How does an antibody grip a surface where greasy side chains lie among acidic and basic ones? It must cover the hydrophobic patches while giving each charge it strips of water a new partner. That is the problem posed by the helices and loops of this site on a DUF86 domain-containing protein from Bacilli.

Target sequence: MYFVNREKIEQTVVCLETALRQSKELTGDALTVSLAWERIGFLVIESIIDIGNSMIDGFIMRDPGSYEDIVMILEDERVIDASLATSLKRIVALRTQIVREFTTSSTAEIRNVLFEEETQLRRFPDAVRHYLETELGPVSAFLPNEE

Starting antibody Fv: VH: QVQLVQSGAEVKKPGSSVKVSCKASGYSIKYGIMHWVRQAPGQGLEWIGYIVLKRDAIEYNQKFKDKATITADESTNTAYMELSSLRSEDTAVYYCARPPGPKDYWGQGTLVTVSS VL: DIQMTQSPSTLSASVGDRVTITCSASSSLKGVHWYQQKPGKAPKLLIYTTSYLQSGVPARFSGSGSGTEFTLTISSLQPDDFATYYCHQAESLPLTFGQGTKVEVK

A model of the two together, with the target as the first chain:
């Protein structure tokens, strides 16, 4: 029995797509652009993690031991292929830098990783949508309460 | 590599019970959904029920609610289905299976024959 | 309960024939799954969610349909394809299968 909030996952996927589109439209002075890239990096990383956790929970997948393990679980479950998994692991690895080591974080590194992995990262939204369309298991008549 | 291996064929008398096992390897039965399906001789496939061990959830086809009892043991990675008050019409091959999709796996089947 | 009705129940065909099996559901479905079963063997998934080919399944198998009407097609029947075929819905409890279509040698 699946407890998948498909609508909430789609909202997060759209958030991810929006952040990627906005990253190509950044303008302003060096400080403004730097802060915008940190925010875009945060949104991209947290969207990947949130989508992954929502799928793991809703489709009754194994529990993750780390953020990188979230991506490995999605690969094991064939939500994503190996090429996309490699890219997503590199991206989520930045989370420690943004969250715990924010006093020494590098906007250039965030930007460079997102730029280098963009081609693969753009495949993630449709990979998720495809899985949601094709995993037609029985679902609860009652969705989990929203928090 | 995922594999589901079921217990061997059984010959039972009417009124007795039988417990069919389904041992999984290559994944933990705590996760995912484990189904039981039967096929009477020369007949089609019938869904009996499923267990979701992570959620402590079991669902039965109403037809089998008073006939079948589905359980699982995480420590041995084994699912079970017990059939009670056996009658001749319970003669069938019983399968354990994972749900449809890219990860569809079936046990080899267990023939349960009920005859006097 | 969602009833799954297959047509025909038995089909005689020769190698090279185009084979079409129909599945009709009593209620609208998002998709159906197709299984192949040979005597003494467990069912084998061919097509999931109406039209997606399972890994390792030959390209001569295809599926289509929507709503209440779904079709399995074998474009050119091979000796390995003589078997019984079942459509299946897994979205509504109780889960149900079609009664089966036996494809046998003409």
């Amino acid at each position: 029995m699946y407890f998948v909030n498909r609508e909430k996952i789609e909202q997060t996927v759209v958030c991810l797509e929006t952040a990627l589109r906005q990253s190509k439209e950044l303008t302003g002075d060096a400080l403004t652009v730097s802060l915008a890239w940190e925010r875009i990096g945060f949104l991209v990383i947290e969207s990947i993690i949130d989508i992954g956790n929502s799928m793991i929970d809703g489709f009754i997948m194994r529990d993750p031991g780390s953020y990188e393990d979230i991506v490995m679980i999605l690969e094991d479950e064939r939500v994503i292929d190996a090429s996309l998994a490699t890219s997503l692991k590199r991206i989520v690895a930045l989370r420690t830098q943004i969250v715990r080591e924010f006093t020494t974080s590098s906007t250039a590194e965030i930007r460079n990783v997102l730029f280098e992995e963009e081609t693969q990262l753009r495949r993630f939204p449709d990979a998720v949508r495809h899985y949601l369309e094709t995993e037609l298991g029985p679902v609860s008549a009652f969705l989990p309460n929203e928090e | 590599q995922v594999q589901l291996v079921q217990s061997g064929a059984e010959v039972k008398k009417p009124g007795s019970s039988v417990k069919v096992s389904c041992k999984a390897s290559g994944y933990s039965i705590k996760y995912g959904i484990m189904h039981w399906v039967r096929q009477a001789p020369g007949q089609g496939l019938e869904w009996i029920g499923y267990i979701v061990l992570k959620r402590d959830a079991i669902e039965y086809n109403q037809k089998f609610k008073d006939k079948a009892t589905i359980t699982a043991d995480e420590s041995t990675n084994t699912a079970y289905m017990e059939l009670s008050s056996l009658r001749s019409e319970d003669t069938a091959v019983y399968y354990c299976a994972r749900p449809p999709g890219p990860k569809d796996y079936w046990g080899q089947g267990t023939l349960v024959t009920v005859s006097s | 309960d969602i009833q799954m009705t297959q047509s025909p129940s038995t089909l005689s065909a020769s190698v090279g024939d185009r084979v079409t099996i129909t599945c009709s559901a009593s209620s609208s479905l998002k998709g159906v799954h197709w299984y192949q079963q040979k005597p003494g063997k467990a069912p084998k998934l061919l097509i999931y969610t109406t039209s997606y080919l399972q890994s390792g399944v030959p390209a001569r198998f295809s599926g289509s349909g929507s709503g209440t009407e779904f079709t399995l097609t074998i474009s050119s029947l091979q000796p390995d394809d003589f078997a019984t075929y079942y459509c299946h819905q897994a979205e509504s409890l109780p889960l149900t299968f079609g009664q089966g279509t036996k494809v046998e040698v003409k």

Every structure and binding outcome here is a computed prediction, not a measurement. H: and L: mark the binder's heavy and light chains, each numbered sequentially, and unprefixed residues are the target's. Each variant is built on and compared with the template, the best design so far.

Will H:I29V with H:R55Y let the binder engage the target more strongly?

Result: No, far less strongly, the prediction says. In CDR-H2, H:R55 forms a salt bridge with D57, hydrogen-bonds to its backbone and rests against I60. Tyrosine cannot supply that charge, but the variant has no reliable modelled placement, and H:I29V in CDR-H1, at a position without steady target contact, may also be responsible.

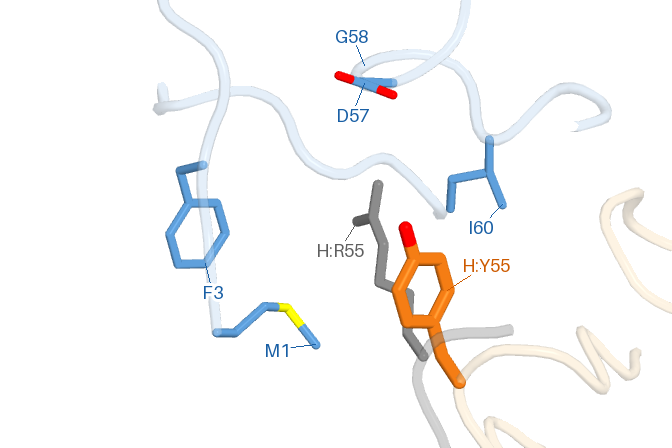
H:R55Y near target D57 and I60, with the old side chain gray, the new one orange and target residues blue. Throughout, dashed lines are the polar contacts of just the one model drawn; the text follows the consensus of the predictions, so the two can differ.

Would a variant with H:R55F, H:P99Q and L:A90R bind less well than the template?

Result: No, it is predicted to bind better, and it becomes the template. H:F55 gives up the bonds to D57 but stays against I60, a natural partner for a nonpolar ring, so that salt bridge appears dispensable. H:Q99 in CDR-H3 makes no steady contact, and L:R90 in CDR-L3 only grazes G137 and P138. Elsewhere, H:K103 gains a hydrogen bond to the D76 backbone, while light-chain packing on L136 disappears. No single substitution can claim the gain.

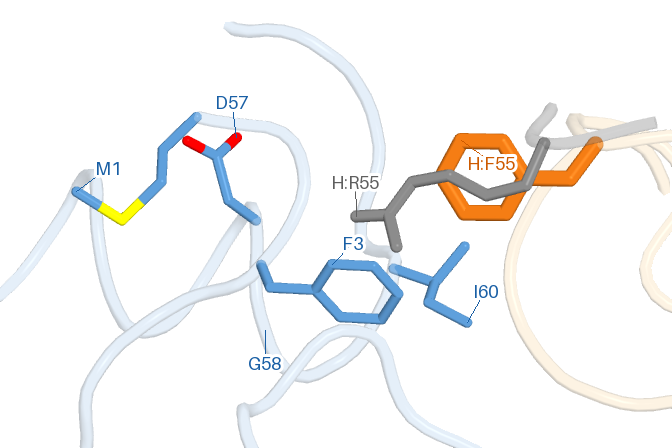
H:R55F beside target F3, D57 and I60.

Suppose we introduce H:A57I and H:P100Q. What happens to binding?

Result: Predicted binding decreases. In CDR-H3, H:Q100 reaches E77 and hydrogen-bonds to the F59 backbone, where proline merely brushed E135, but H:P102 loses its packing against R78. H:I57 in CDR-H2 stays out of steady contact. Perhaps the new bond does not repay the loss of proline's rigidity.

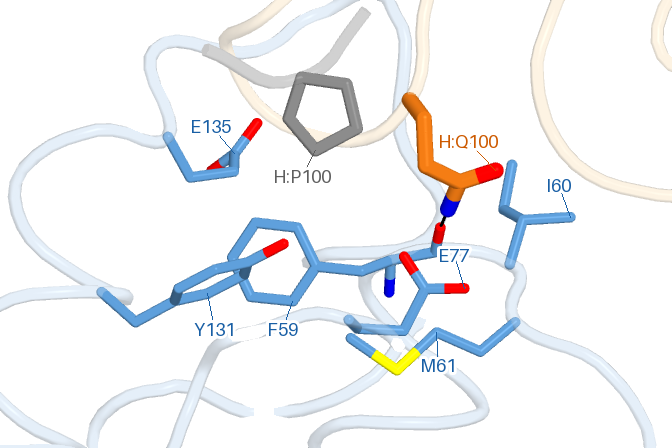
H:P100Q among target F59, E77 and E135.

Will H:K54T and L:E91P tighten the binder's hold?

Result: No, the predicted hold is much weaker, with no dependable bound structure. Threonine in CDR-H2 cannot reproduce the salt bridge from H:K54 to D63, and proline might distort CDR-L3 near P138. Either could matter.

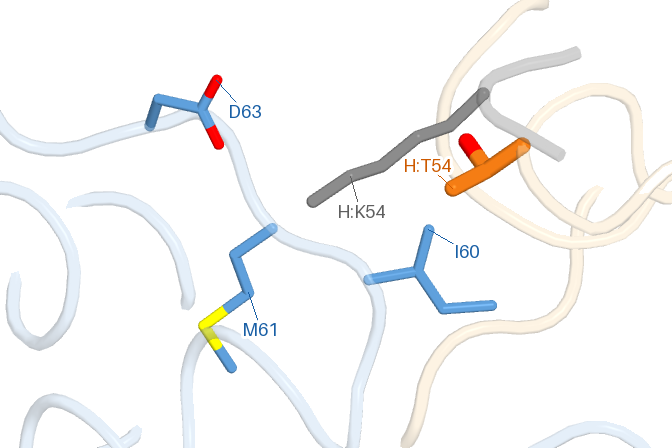
H:K54T near target I60, M61 and D63.

Would combining H:K54R, H:F55L and H:P100D make the binder less effective?

Result: Yes, it is expected to bind far less well. Arginine keeps the positive charge near D63, leucine offers I60 less surface, and aspartate brings an acid near E77 and E135. Repulsion is plausible, but the modelled complex is too uncertain to show it.

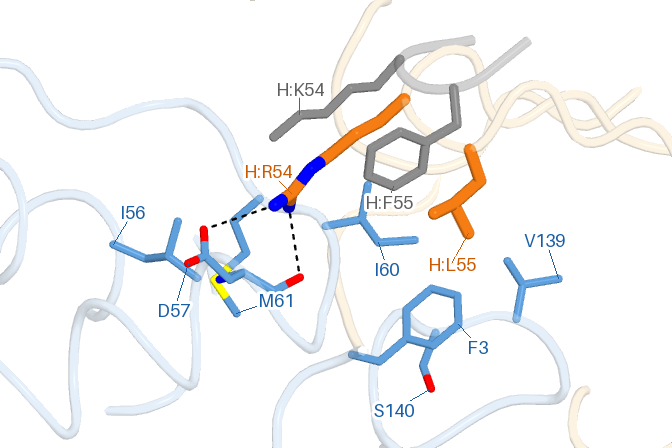
H:F55L and H:K54R with target D57, I60 and V139.

What happens to binding if we introduce H:P102E and L:H33Y?

Result: Computed binding falls sharply. H:P102 in CDR-H3 lies against R78 and E135; glutamate loses that packing and makes only a hydrogen bond from its backbone to E135. L:Y33 in CDR-L1 adds a bond to the T134 backbone. Placing a carboxylate near acidic E135 may cost more than these bonds return.

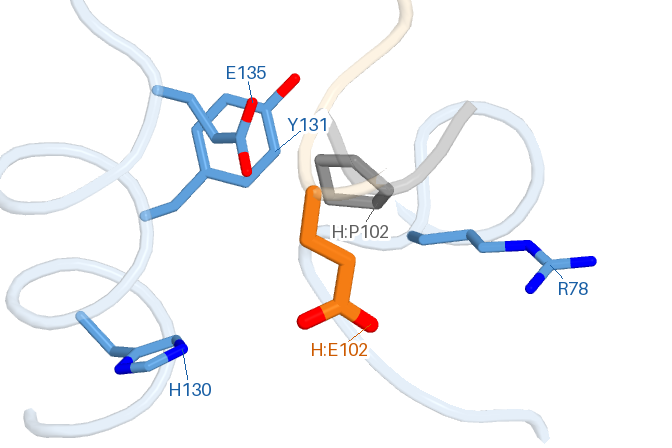
H:P102E beside target R78, H130 and E135.

Will H:P100R with L:R90P engage the target more strongly?

Result: No, about as strongly in the prediction, so the template stays. H:R100 forms a salt bridge with E77, leans on F59 and bonds to its backbone. L:P90 meets L136, and other light-chain packing grows. The richer contacts do not explain the unchanged outcome.

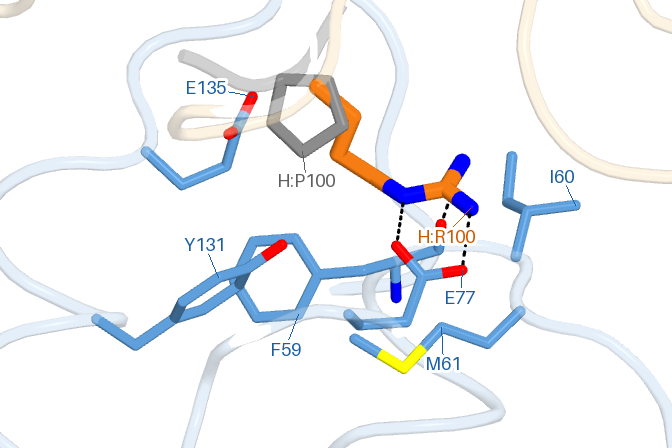
H:P100R among target F59, E77 and Y131.

Would the variant carrying H:Y31R and H:F55R bind less well?

Result: Yes, far less well by prediction, and it cannot be placed with confidence. H:Y31 in CDR-H1 lies across M61 and R62, where arginine would remove a ring and bring like charges together. Since the starting design accommodates H:R55, suspicion falls more on H:Y31R.

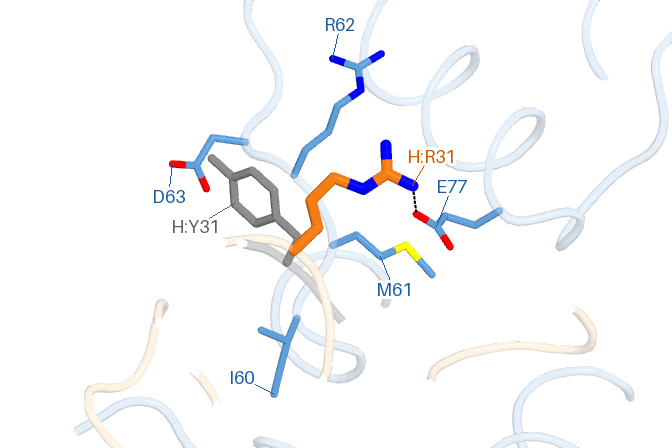
H:Y31R near target M61, R62 and D63.

Suppose we make H:K103W, L:Y52K and L:L93F. How does binding respond?

Result: Modelled binding decreases. In CDR-H3, tryptophan loses lysine's contacts with D76, E77 and R78. In CDR-L2, L:K52 still meets H130 but no longer T134, and L:T49 loses its bond to the T134 backbone. These losses seem to outweigh L:F93 extending from P138 to V139 and a new salt bridge between H:D104 and R78.

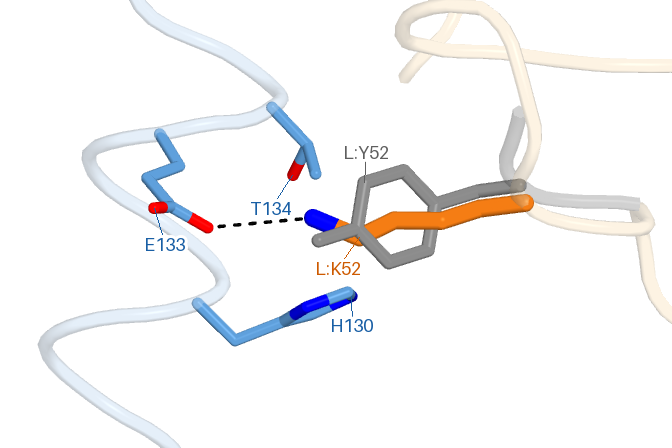
L:Y52K beside target H130, E133 and T134.

Will H:R98A and L:L95E strengthen the interaction?

Result: No, it is predicted to weaken greatly, leaving no trustworthy arrangement. In the template, H:R98 in CDR-H3 only skims E77, as L:L95 in CDR-L3 does P138. Such light contacts explain little, though both substitutions make the binder more negative against an acid-rich site and might disturb its loops.

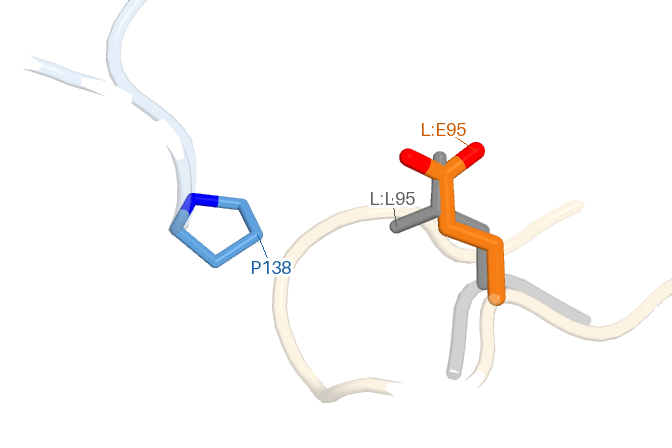
L:L95E near target P138, with the variant laid onto the template's pose.

Would H:Y105Q with L:Y52Q bind less well than the template?

Result: Yes, much less well, according to the model. L:Q52 leaves H130 and T134 and scarcely reaches E133, while L:T49 trades its hold on T134 for a bond to the E133 backbone. Neither H:Y105 nor its replacement in CDR-H3 steadily touches the target. Both replacements of L:Y52 lose T134, suggesting that this helix suits a broad ring.

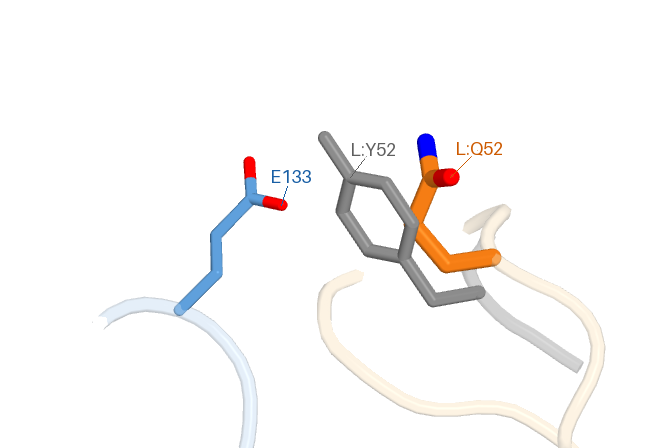
L:Y52Q near target E133, with the template laid onto the variant's pose.

What becomes of binding with H:F55S, L:K30W and L:S92N?

Result: Predicted binding drops steeply. Small, polar serine would leave I60 less covered. L:K30 in CDR-L1 has no steady contact to lose, and L:S92 in CDR-L3 hardly touches P138, although bulkier replacements could crowd their surroundings. Without a credible structure, the cause remains open.

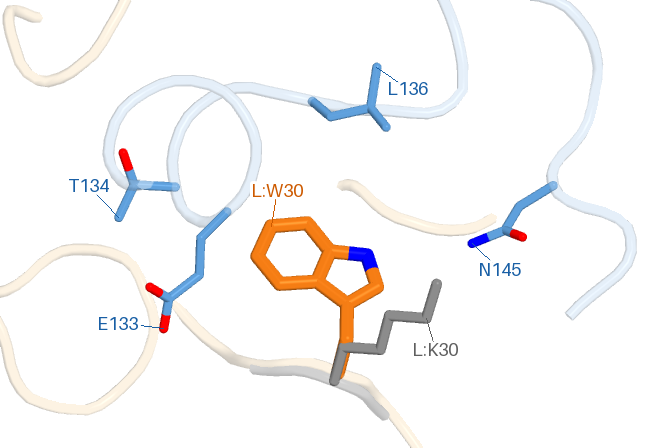
L:K30W near target T134 and L136, with the variant laid onto the template's pose.

Will H:Y50L and H:P102R let the binder engage more strongly?

Result: Yes, more strongly in the prediction, and both are carried forward. H:R102 forms a salt bridge with E135, lies against Y131, and hydrogen-bonds to H130 and the R78 backbone. H:L50 in CDR-H2 covers V139, as tyrosine did. Given how the glutamate variant fares, a positive charge facing E135 is the likelier contributor, though neither substitution is tested alone.

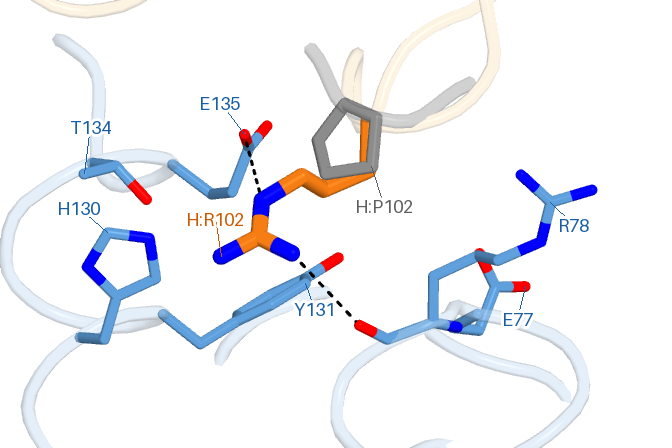
H:P102R among target R78, H130, Y131 and E135.

Would adding H:G32Y and H:P100T weaken binding?

Result: No, binding is expected to improve, and this variant becomes the template. In CDR-H1, H:Y32 keeps glycine's backbone bond to I60, adds packing against M61, R62 and E77, and hydrogen-bonds to E77 and the R62 backbone. A ring tipped with a hydroxyl suits such a mixed surface. H:T100 touches the target only lightly, as proline did, but may help indirectly. L:T49 and L:Y52 gain bonds to E135 and H130 respectively, while H:G101 loses its bond to E135 and H:K54 releases I60 and D63.

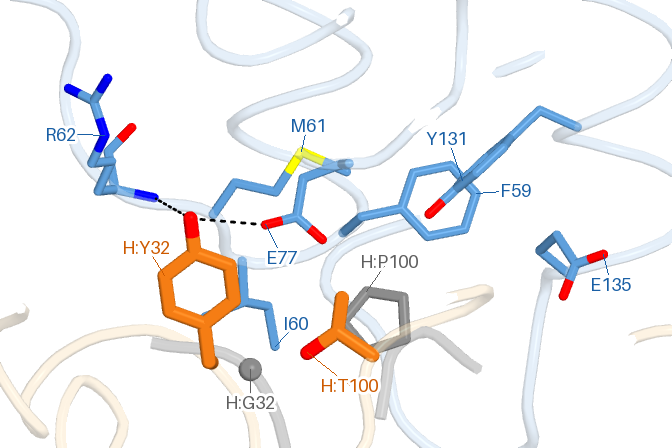
H:G32Y and H:P100T with target I60, M61, R62, E77 and Y131.

Suppose we introduce H:Y31R, H:V52L and L:E91K. What happens to binding?

Result: Predicted binding decreases greatly, and no convincing complex emerges. H:Y31 now spans M61, R62 and D63 and hydrogen-bonds to D63, so its removal is again suspect. Leucine could also crowd I60, where H:V52 in CDR-H2 already fits, and L:E91K reverses a charge near P138.

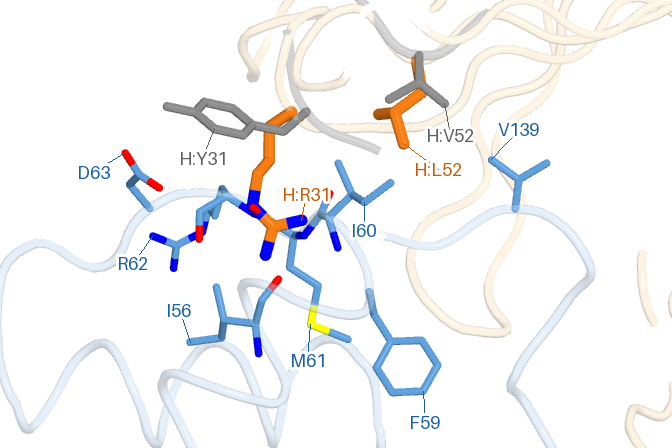
H:Y31R and H:V52L near target I60, R62 and D63, with the variant laid onto the template's pose.

The best design overall carries H:G32Y, H:Y50L, H:R55F, H:P99Q, H:P100T, H:P102R and L:A90R. It is predicted to bind far better than the start, with a confidently modelled interface.

Final sequence: VH: QVQLVQSGAEVKKPGSSVKVSCKASGYSIKYYIMHWVRQAPGQGLEWIGLIVLKFDAIEYNQKFKDKATITADESTNTAYMELSSLRSEDTAVYYCARQTGRKDYWGQGTLVTVSS VL: DIQMTQSPSTLSASVGDRVTITCSASSSLKGVHWYQQKPGKAPKLLIYTTSYLQSGVPARFSGSGSGTEFTLTISSLQPDDFATYYCHQRESLPLTFGQGTKVEVK

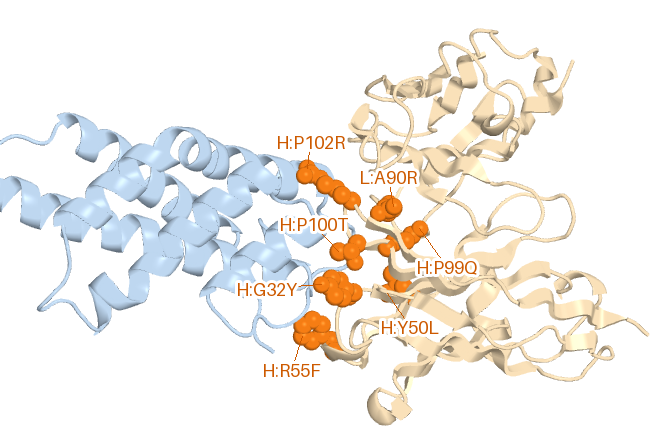
The final complex, with the target pale blue, the binder pale orange and side chains that differ from the start as orange spheres.

So what does this target want? The predictions favor tyrosines, H:Y31 and H:Y32, along the loop from I60 to D63. They favor nonpolar cover for nonpolar residues: H:V52 and H:F55 on I60, H:I33 and H:L50 on V139, and L:L93 on P138. Long basic side chains in CDR-H3 answer the acids, pairing H:R98 with E77, H:R102 with E135 and H:K103 with D76, while aromatic L:Y52 and small, polar L:T49 hold the helix from H130 to E135.

The predictions disfavor variants that put acids into CDR-H3 near E77 and E135, strip its basic residues, or remove the rings of H:Y31 and L:Y52. Because the substitutions come in groups, each preference is an inference, and extra contacts alone do not guarantee stronger predicted binding.